# Mutating a nanobody against a DUF4296 domain-containing protein

Our target is a DUF4296 domain-containing protein from Cyclobacteriaceae.

Target sequence: MKYLSIAIACLFGTFSCAKNNEAEGILSEDTMVNILVDIHLTEGFVQSLSIPYDSTKVLYPILEKRIFEKHGVPDSVYIKSLEFYLRDAAKMEYLYERTIDSLSVKEKEAQQNQQP

Starting nanobody, numbered sequentially along the chain: QVQLVESGGGLVQAGGSLRLSCAASGATFSFEANTWFRQAPGKEREFVAAVDWSDDKITYLPSVKGRFTISRDNAKNTVYLQMSSLKPEDTAVYYCGGIRPSDGIPPGFSIYWGQGTQVTVSS

Computed backbone of the complex, before any changes:
């Protein structure tokens, strides 16, 4: 199961998700940017391997799963959130601008992690 | 300082079997997923097998499914590729890969690759 489902009996509406997602499981803009950055870094890495498309189709989902696990987010919640944000072109454009800005910093950090 | 080291390659007649091993050098090291790729002379590198240990999902290249088996010995921290019913078209350098978490370092995982081991299948 790809989802981080928590079957917690104490669903007092106190589940911390009430904090920002208006209780509908929509990821915050900050979380979306962080996931998008990691997705783009991962896509760049896979592309650098110079392997056939059929091979990338097998490898990429394995890596993508690690991205969602890192953020504690099921892929279905990410997809739902992306669809939500895509309905507002100005907001989605803003998210991508933030993603691009963050990518230049993260790519530099990734290159510096070549240490033995 | 971790390197993956493949072993178990060699020359074998068609129809034969080999078991490739992939171990981390130096330190005991566990991976969340492992993969095998191969590259024959003059061809592109191609996926052979992968396993995601978090959910035990295994994927094989269609042409090797039923002939190759990926597995792991956790006590030895070693990944294997058991190859049987080998064919000349399986001749290649075989590479193993490993994926593990890398907290605080984008994108949150690290990938390790071996230097490869030659498998040659003669007619």
């Amino acid at each position: 199961m790809k989802y981080l489902s928590i079957a917690i009996a104490c669903l007092f509406g106190t589940f911390s998700c009430a904090k920002n997602n208006e209780a509908e499981g929509i990821l915050s803009e900050d979380t979306m940017v962080n996931i998008l950055v990691d997705i783009h870094l991962t896509e760049g890495f896979v592309q650098s391997l110079s392997i056939p498309y059929d091979s990338t189709k097998v490898l990429y989902p394995i890596l993508e799963k690690r991205i969602f696990e890192k953020h504690g987010v099921p892929d279905s919640v990410y997809i739902k959130s992306l669809e939500f944000y895509l309905r507002d072109a100005a907001k989605m454009e803003y998210l991508y601008e933030r993603t691009i800005d963050s990518l230049s910093v993260k790519e530099k950090e990734a290159q510096q992690n070549q240490q033995p | 300082q971790v390197q993956l080291v493949e072993s178990g390659g060699g020359l074998v007649q068609a129809g034969g079997s080999l078991r490739l091993s992939c171990a981390a050098s130096g330190a005991t090291f566990s991976f969340e997923a492992n993969t095998w790729f191969r590259q024959a002379p003059g061809k592109e590198r191609e996926f052979v097998a992968a396993v995601d240990w978090s959910d035990d999902k295994i994927t094989y290249l269609p042409s090797v499914k039923g002939r190759f088996t990926i597995s792991r010995d956790n006590a030895k921290n070693t990944v294997y590729l058991q190859m049987s019913s080998l064919k000349p078209e399986d001749t290649a350098v075989y590479y193993c890969g490993g994926i593990r978490p890398s907290d605080g370092i984008p994108p949150g995982f690290s990938i390790y690759w071996g230097q490869g081991t030659q498998v040659t299948v003669s007619s």

Every structure and binding effect here is computed, and none is measured.

## A50Y, D52W, P107K, F109W

We begin with A50Y, D52W, P107K and F109W, together expected to hurt badly. The mutant has no reliable pose, so we can only see what it gives up. Nanobody D52, in CDR2, forms salt bridges with target K65 and R66, while F109, in CDR3, rests against target T42, L63 and R66. Losing that charge while adding bulk may be too much.

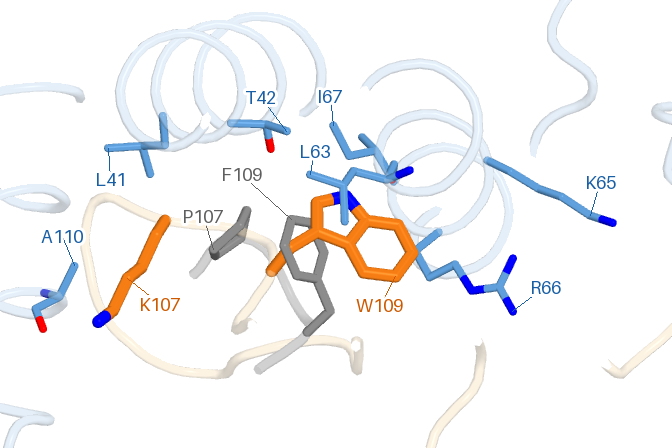
F109W and P107K on the parent's pose near target L63 and R66, with old side chains gray, new ones orange and target residues blue. Here and below, any dashes link polar atoms that lie close in one sampled model; a bond that most other predictions lack is treated as absent in the text.

## P107Y, F109I

Pairing P107Y with F109I is computed to be unfavorable. The original proline meets target D38 and hydrogen-bonds through its backbone to K70. With the mutant's placement uncertain, we cannot tell which mutation is responsible.

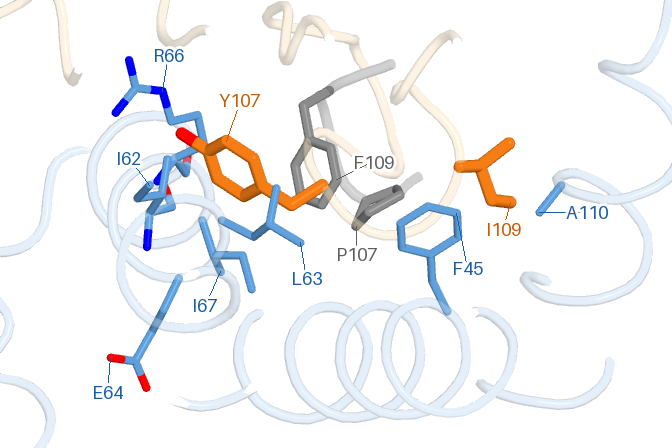
P107Y and F109I on the parent's pose, near target F45, L63 and R66.

## D52N, F109V

D52N with F109V comes out far behind in the prediction, again without a dependable pose. Asparagine removes the charge facing target K65 and R66, and valine offers less surface to target L63. Either could matter.

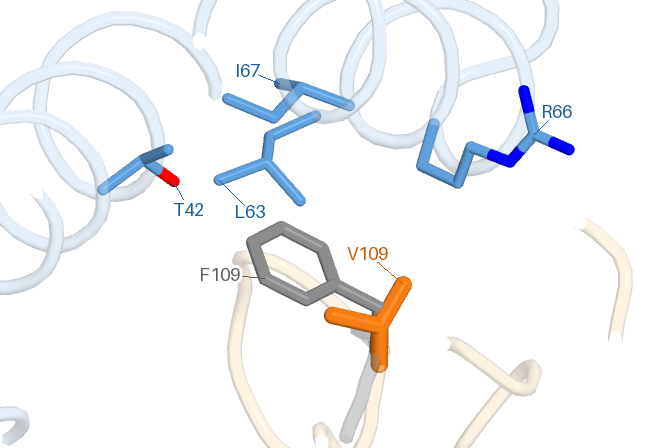
F109V on the parent's pose, beside target T42, L63 and R66.

## D52E, D55E, T59R, I99W

The combination D52E, D55E, T59R and I99W is expected to hurt greatly. No trustworthy pose emerges, although both acids facing target K65 keep their charge. Perhaps the larger side chains fit poorly where T59 meets target V58 and I99 meets target L63.

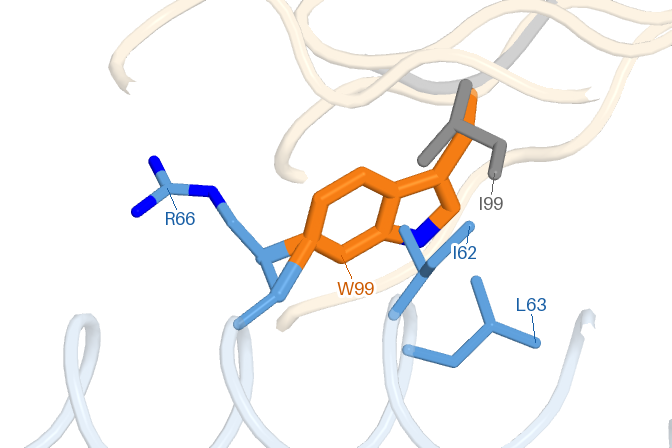
I99W beside target I62, L63 and R66.

## A33F, S54R, P107F

With A33F, S54R and P107F, the mutant comes out far ahead in the prediction and becomes the parent sequence. In CDR1, alanine only grazes target I62 and R66, whereas phenylalanine covers both and L63. R54 trades serine's hydrogen bond to target K65 for a salt bridge with E69, despite nearby positive R66. F107 finds target G44, F45 and S48.

Added nonpolar burial and the new charge pair plausibly help, but the pose also shifts, and no single mutation can claim the gain.

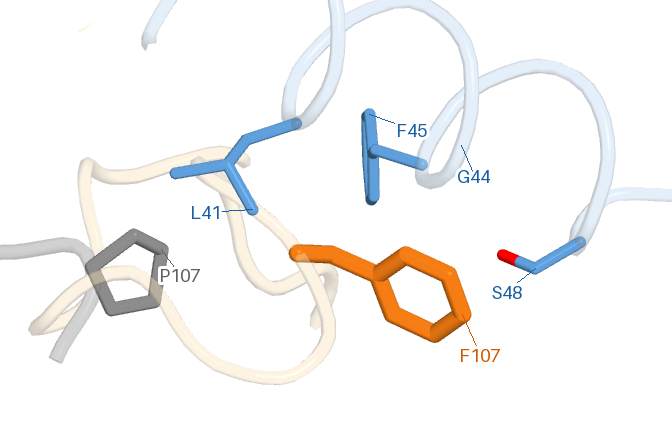
P107F near target G44, F45 and S48, with the old binder laid onto the new pose.

## K57L

K57L alone is predicted to make essentially no difference, so the parent sequence stays. This CDR2 lysine sits near target K65, and leucine removes the like-charge pairing while hardly making contact. That repulsion apparently costs little.

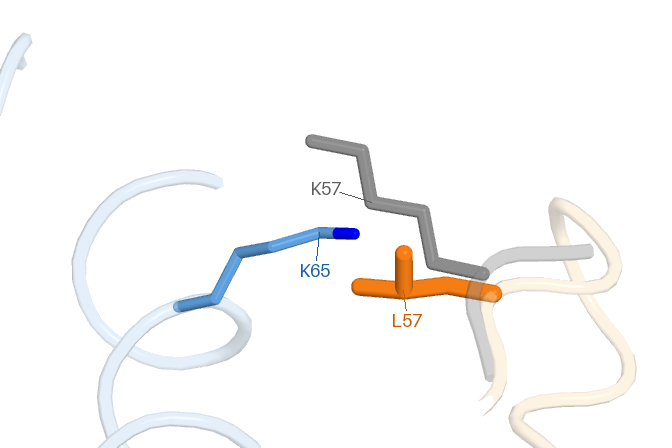
K57L beside target K65.

## F33N, D55N

F33N plus D55N is computed to be strongly unfavorable, and the pose becomes uncertain. The mutant gives up the ring against target I62, L63 and R66, along with a salt bridge to K65. Asparagine is probably a poor partner for that largely nonpolar patch.

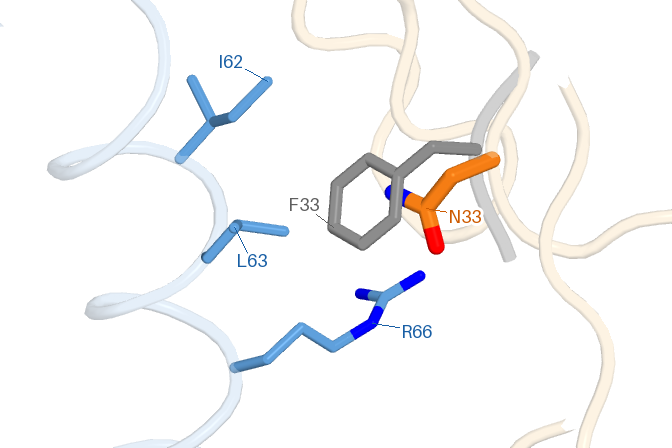
F33N on the parent's pose, facing target I62, L63 and R66.

## F107L, S110D

Next, F107L and S110D are expected to hurt substantially. L107 lies against target D38 and K70, away from the phenylalanine's partners, and D110 loses serine's faint contact with target F45. Nanobody E46 also leaves target P52. The contacts don't single out a cause.

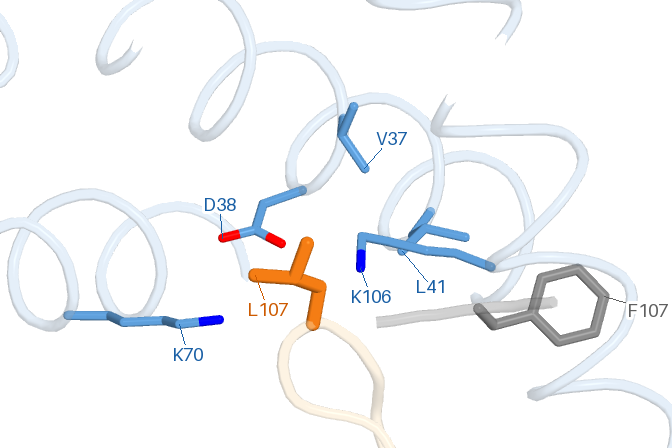
F107L near target D38 and K70, with the old binder laid onto the new pose.

## P106G

P106G is expected to help, and we carry it forward. This CDR3 proline only brushes target L41, glycine makes no lasting contact, and neighboring F107 leaves target G44, F45 and S48. Contacts don't explain the gain, though a more flexible loop may settle more comfortably.

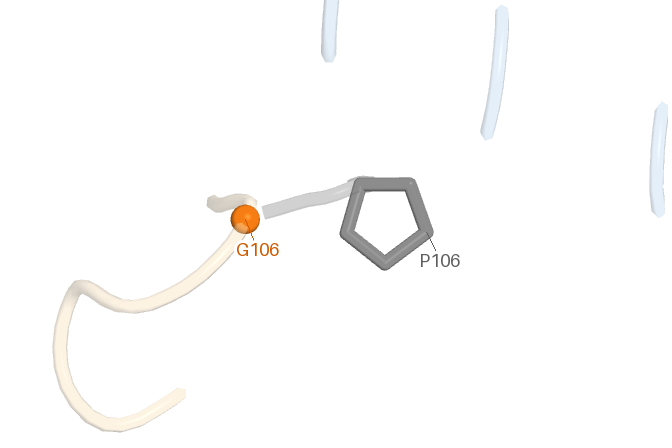
P106G with the old binder laid onto the new pose and no target residue close enough to draw.

## P101V, S110E

P101V and S110E come out ahead in the prediction, giving a new parent sequence. V101 just reaches target R66, which proline does not, and E110 skims target F45 as serine does. Meanwhile F107 gains target I67, and nanobody E32 loses packing against R66. The benefit may be indirect, through the shape of CDR3.

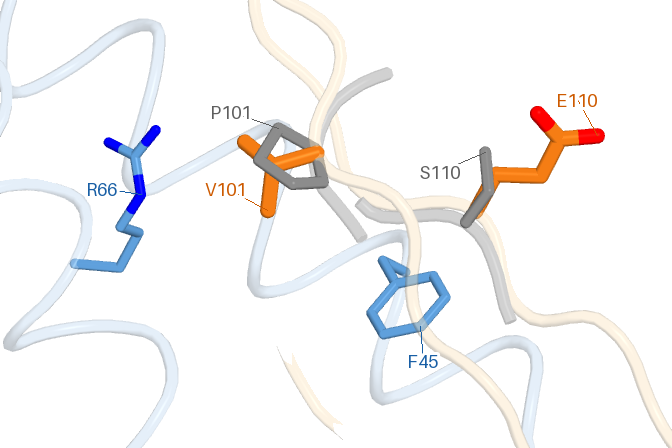
S110E and P101V near target F45 and R66.

## F33G, F109V, I111F

Combining F33G, F109V and I111F is computed to be very unfavorable. Glycine abandons target I62, L63 and R66, and V109 keeps F45 and L63 but loses T42 and R66. F111 extends from target F45 to L49 and L59, which apparently cannot make up for losing two rings.

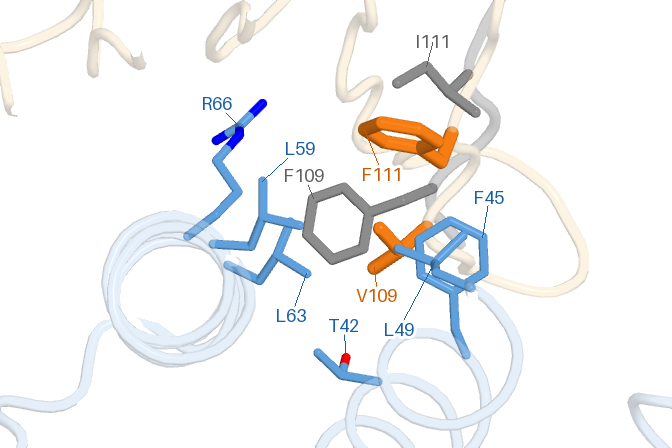
F109V and I111F among target T42, F45, L49, L59, L63 and R66.

## I105G, F109L

I105G with F109L comes out level in the prediction, and we keep the parent sequence. Isoleucine scarcely reaches target E109 and N113, while glycine makes a backbone hydrogen bond to K70. L109 holds target T42 and F45 but releases L63 and R66. Gains and losses may cancel.

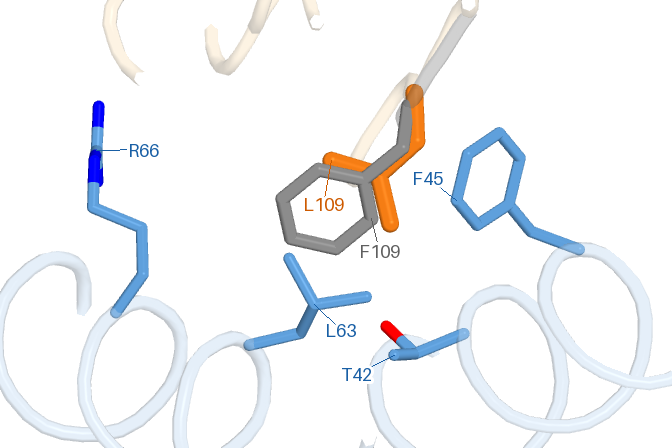
F109L near target T42, F45, L63 and R66.

## F33S, D103Q, F109Y, I111A

The mutant carrying F33S, D103Q, F109Y and I111A falls far behind in the prediction and cannot be placed reliably. Serine removes the ring over target I62 and L63, and alanine shortens the side chain against target F45. Thinning both nonpolar contacts is a plausible cause.

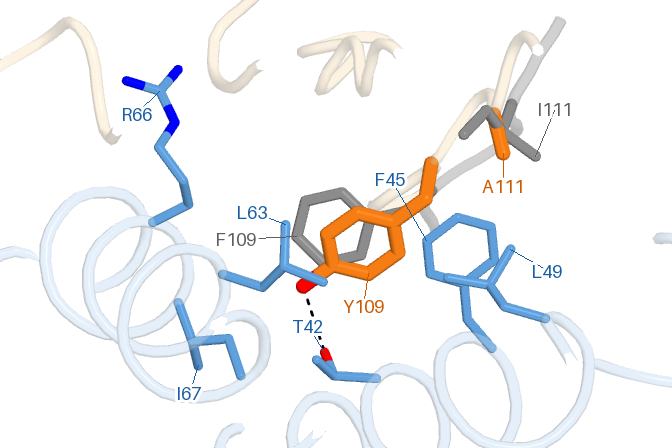
F109Y and I111A near target T42, F45, L49 and L63.

## K57W, I105L, F107Q, F109V

K57W, I105L, F107Q and F109V are expected to hurt severely, leaving no convincing pose. In the parent, F107 lies against target D38, I67 and K70, and F109 spans T42, F45, L63 and R66. Replacing both rings with a polar and a small side chain probably undermines CDR3.

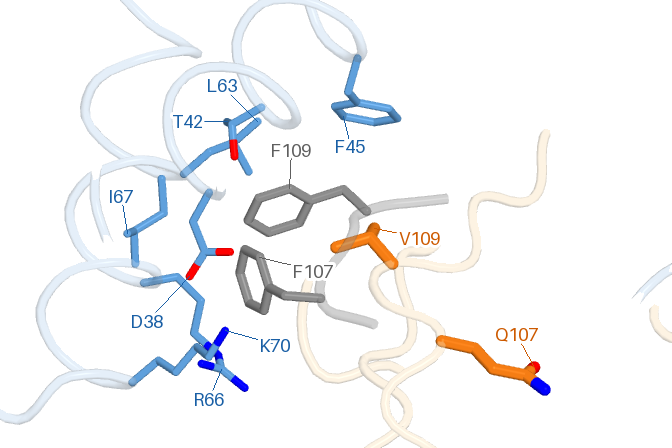
F107Q and F109V on the parent's pose, near target D38, F45, L63 and I67.

## F33Y, F109L

For F33Y and F109L, the prediction is about unchanged, and neither is kept. Tyrosine retains target I62 and L63 but not R66, suggesting that either ring serves. Leucine again holds only target T42 and F45, while the backbones of nanobody G104 and F107 gain hydrogen bonds to target K70 and D38, respectively.

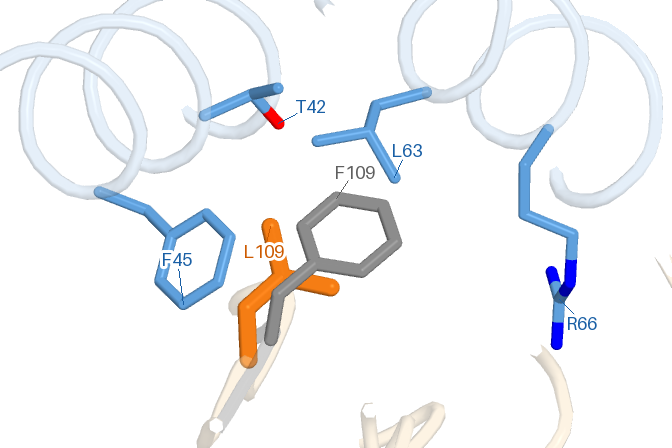
F109L beside target T42, F45, L63 and R66.

## R54N, T59W, F109L

R54N, T59W and F109L are computed to be markedly unfavorable. N54 loses the salt bridge to target E69, while W59 keeps target I62 and adds K65. Nanobody D52 regains its salt bridges, to no avail. Since L109 makes the same contacts in two neutral mutants, suspicion falls on the two CDR2 mutations.

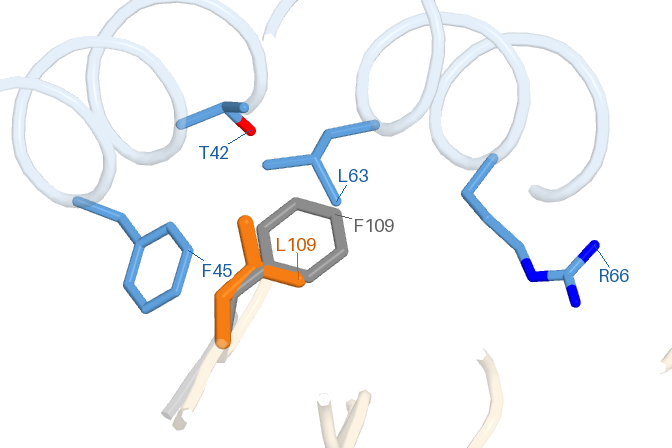
F109L with target T42, F45, L63 and R66.

## S30I, N34M, G106F, F109L

Together, S30I, N34M, G106F and F109L are expected to help, and we keep all four. Positions 30 and 34 make no lasting target contact before or after. Where glycine only grazes target K106, F106 covers V37, L41 and K106. L109 retains target T42, F45 and L63, and the backbone at nanobody 104 and 105 hydrogen-bonds to target K70. The new nonpolar patch is an attractive explanation, though no mutant isolates it.

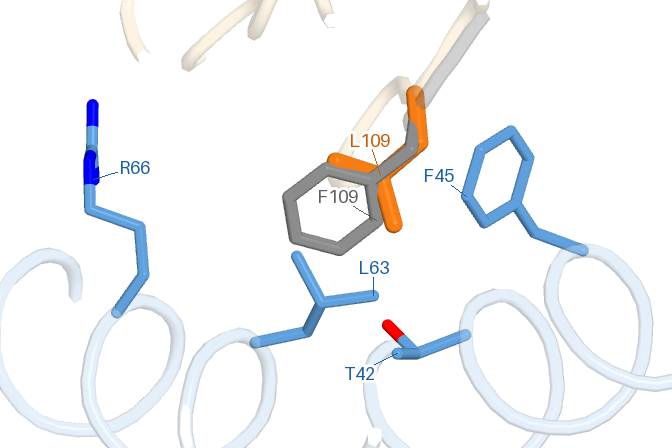
F109L facing target T42, F45, L63 and R66.

## What this target wants

That last mutant is our best design, far ahead of the start in the prediction and with a confidently modelled interface.

Final sequence: QVQLVESGGGLVQAGGSLRLSCAASGATFIFEFMTWFRQAPGKEREFVAAVDWRDDKITYLPSVKGRFTISRDNAKNTVYLQMSSLKPEDTAVYYCGGIRVSDGIFFGLEIYWGQGTQVTVSS

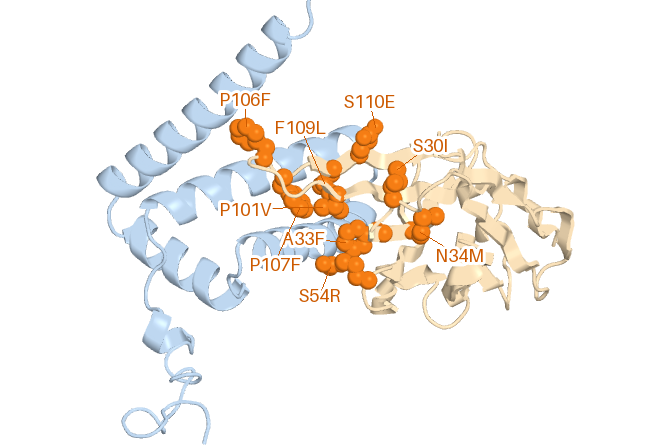
The final complex, with the target pale blue, the nanobody pale orange and side chains that differ from the start as orange spheres.

The predictions favor broad nonpolar coverage of the target's helices. That means an aromatic at nanobody position 33 over target I62 and L63, and phenylalanines at 106 and 107 against target V37 and L41 and around D38 and I67. Position 109 takes leucine or phenylalanine against target T42 and F45, with isoleucines at 99 and 111 also meeting F45. Framework F37 and F47, never mutated here, cover target I51, V58 and L59.

Around these, the favored design pairs nanobody R54 with target E69, sets nanobody E32 and D103 against target R66, and offers CDR3 backbone to target D38 and K70.

The predictions disfavor mutants with small or polar residues at 33, valine at 109, leucine or glutamine in place of F107, or bulky residues at 59. Each of those appears only alongside other mutations, so these warnings remain inferences.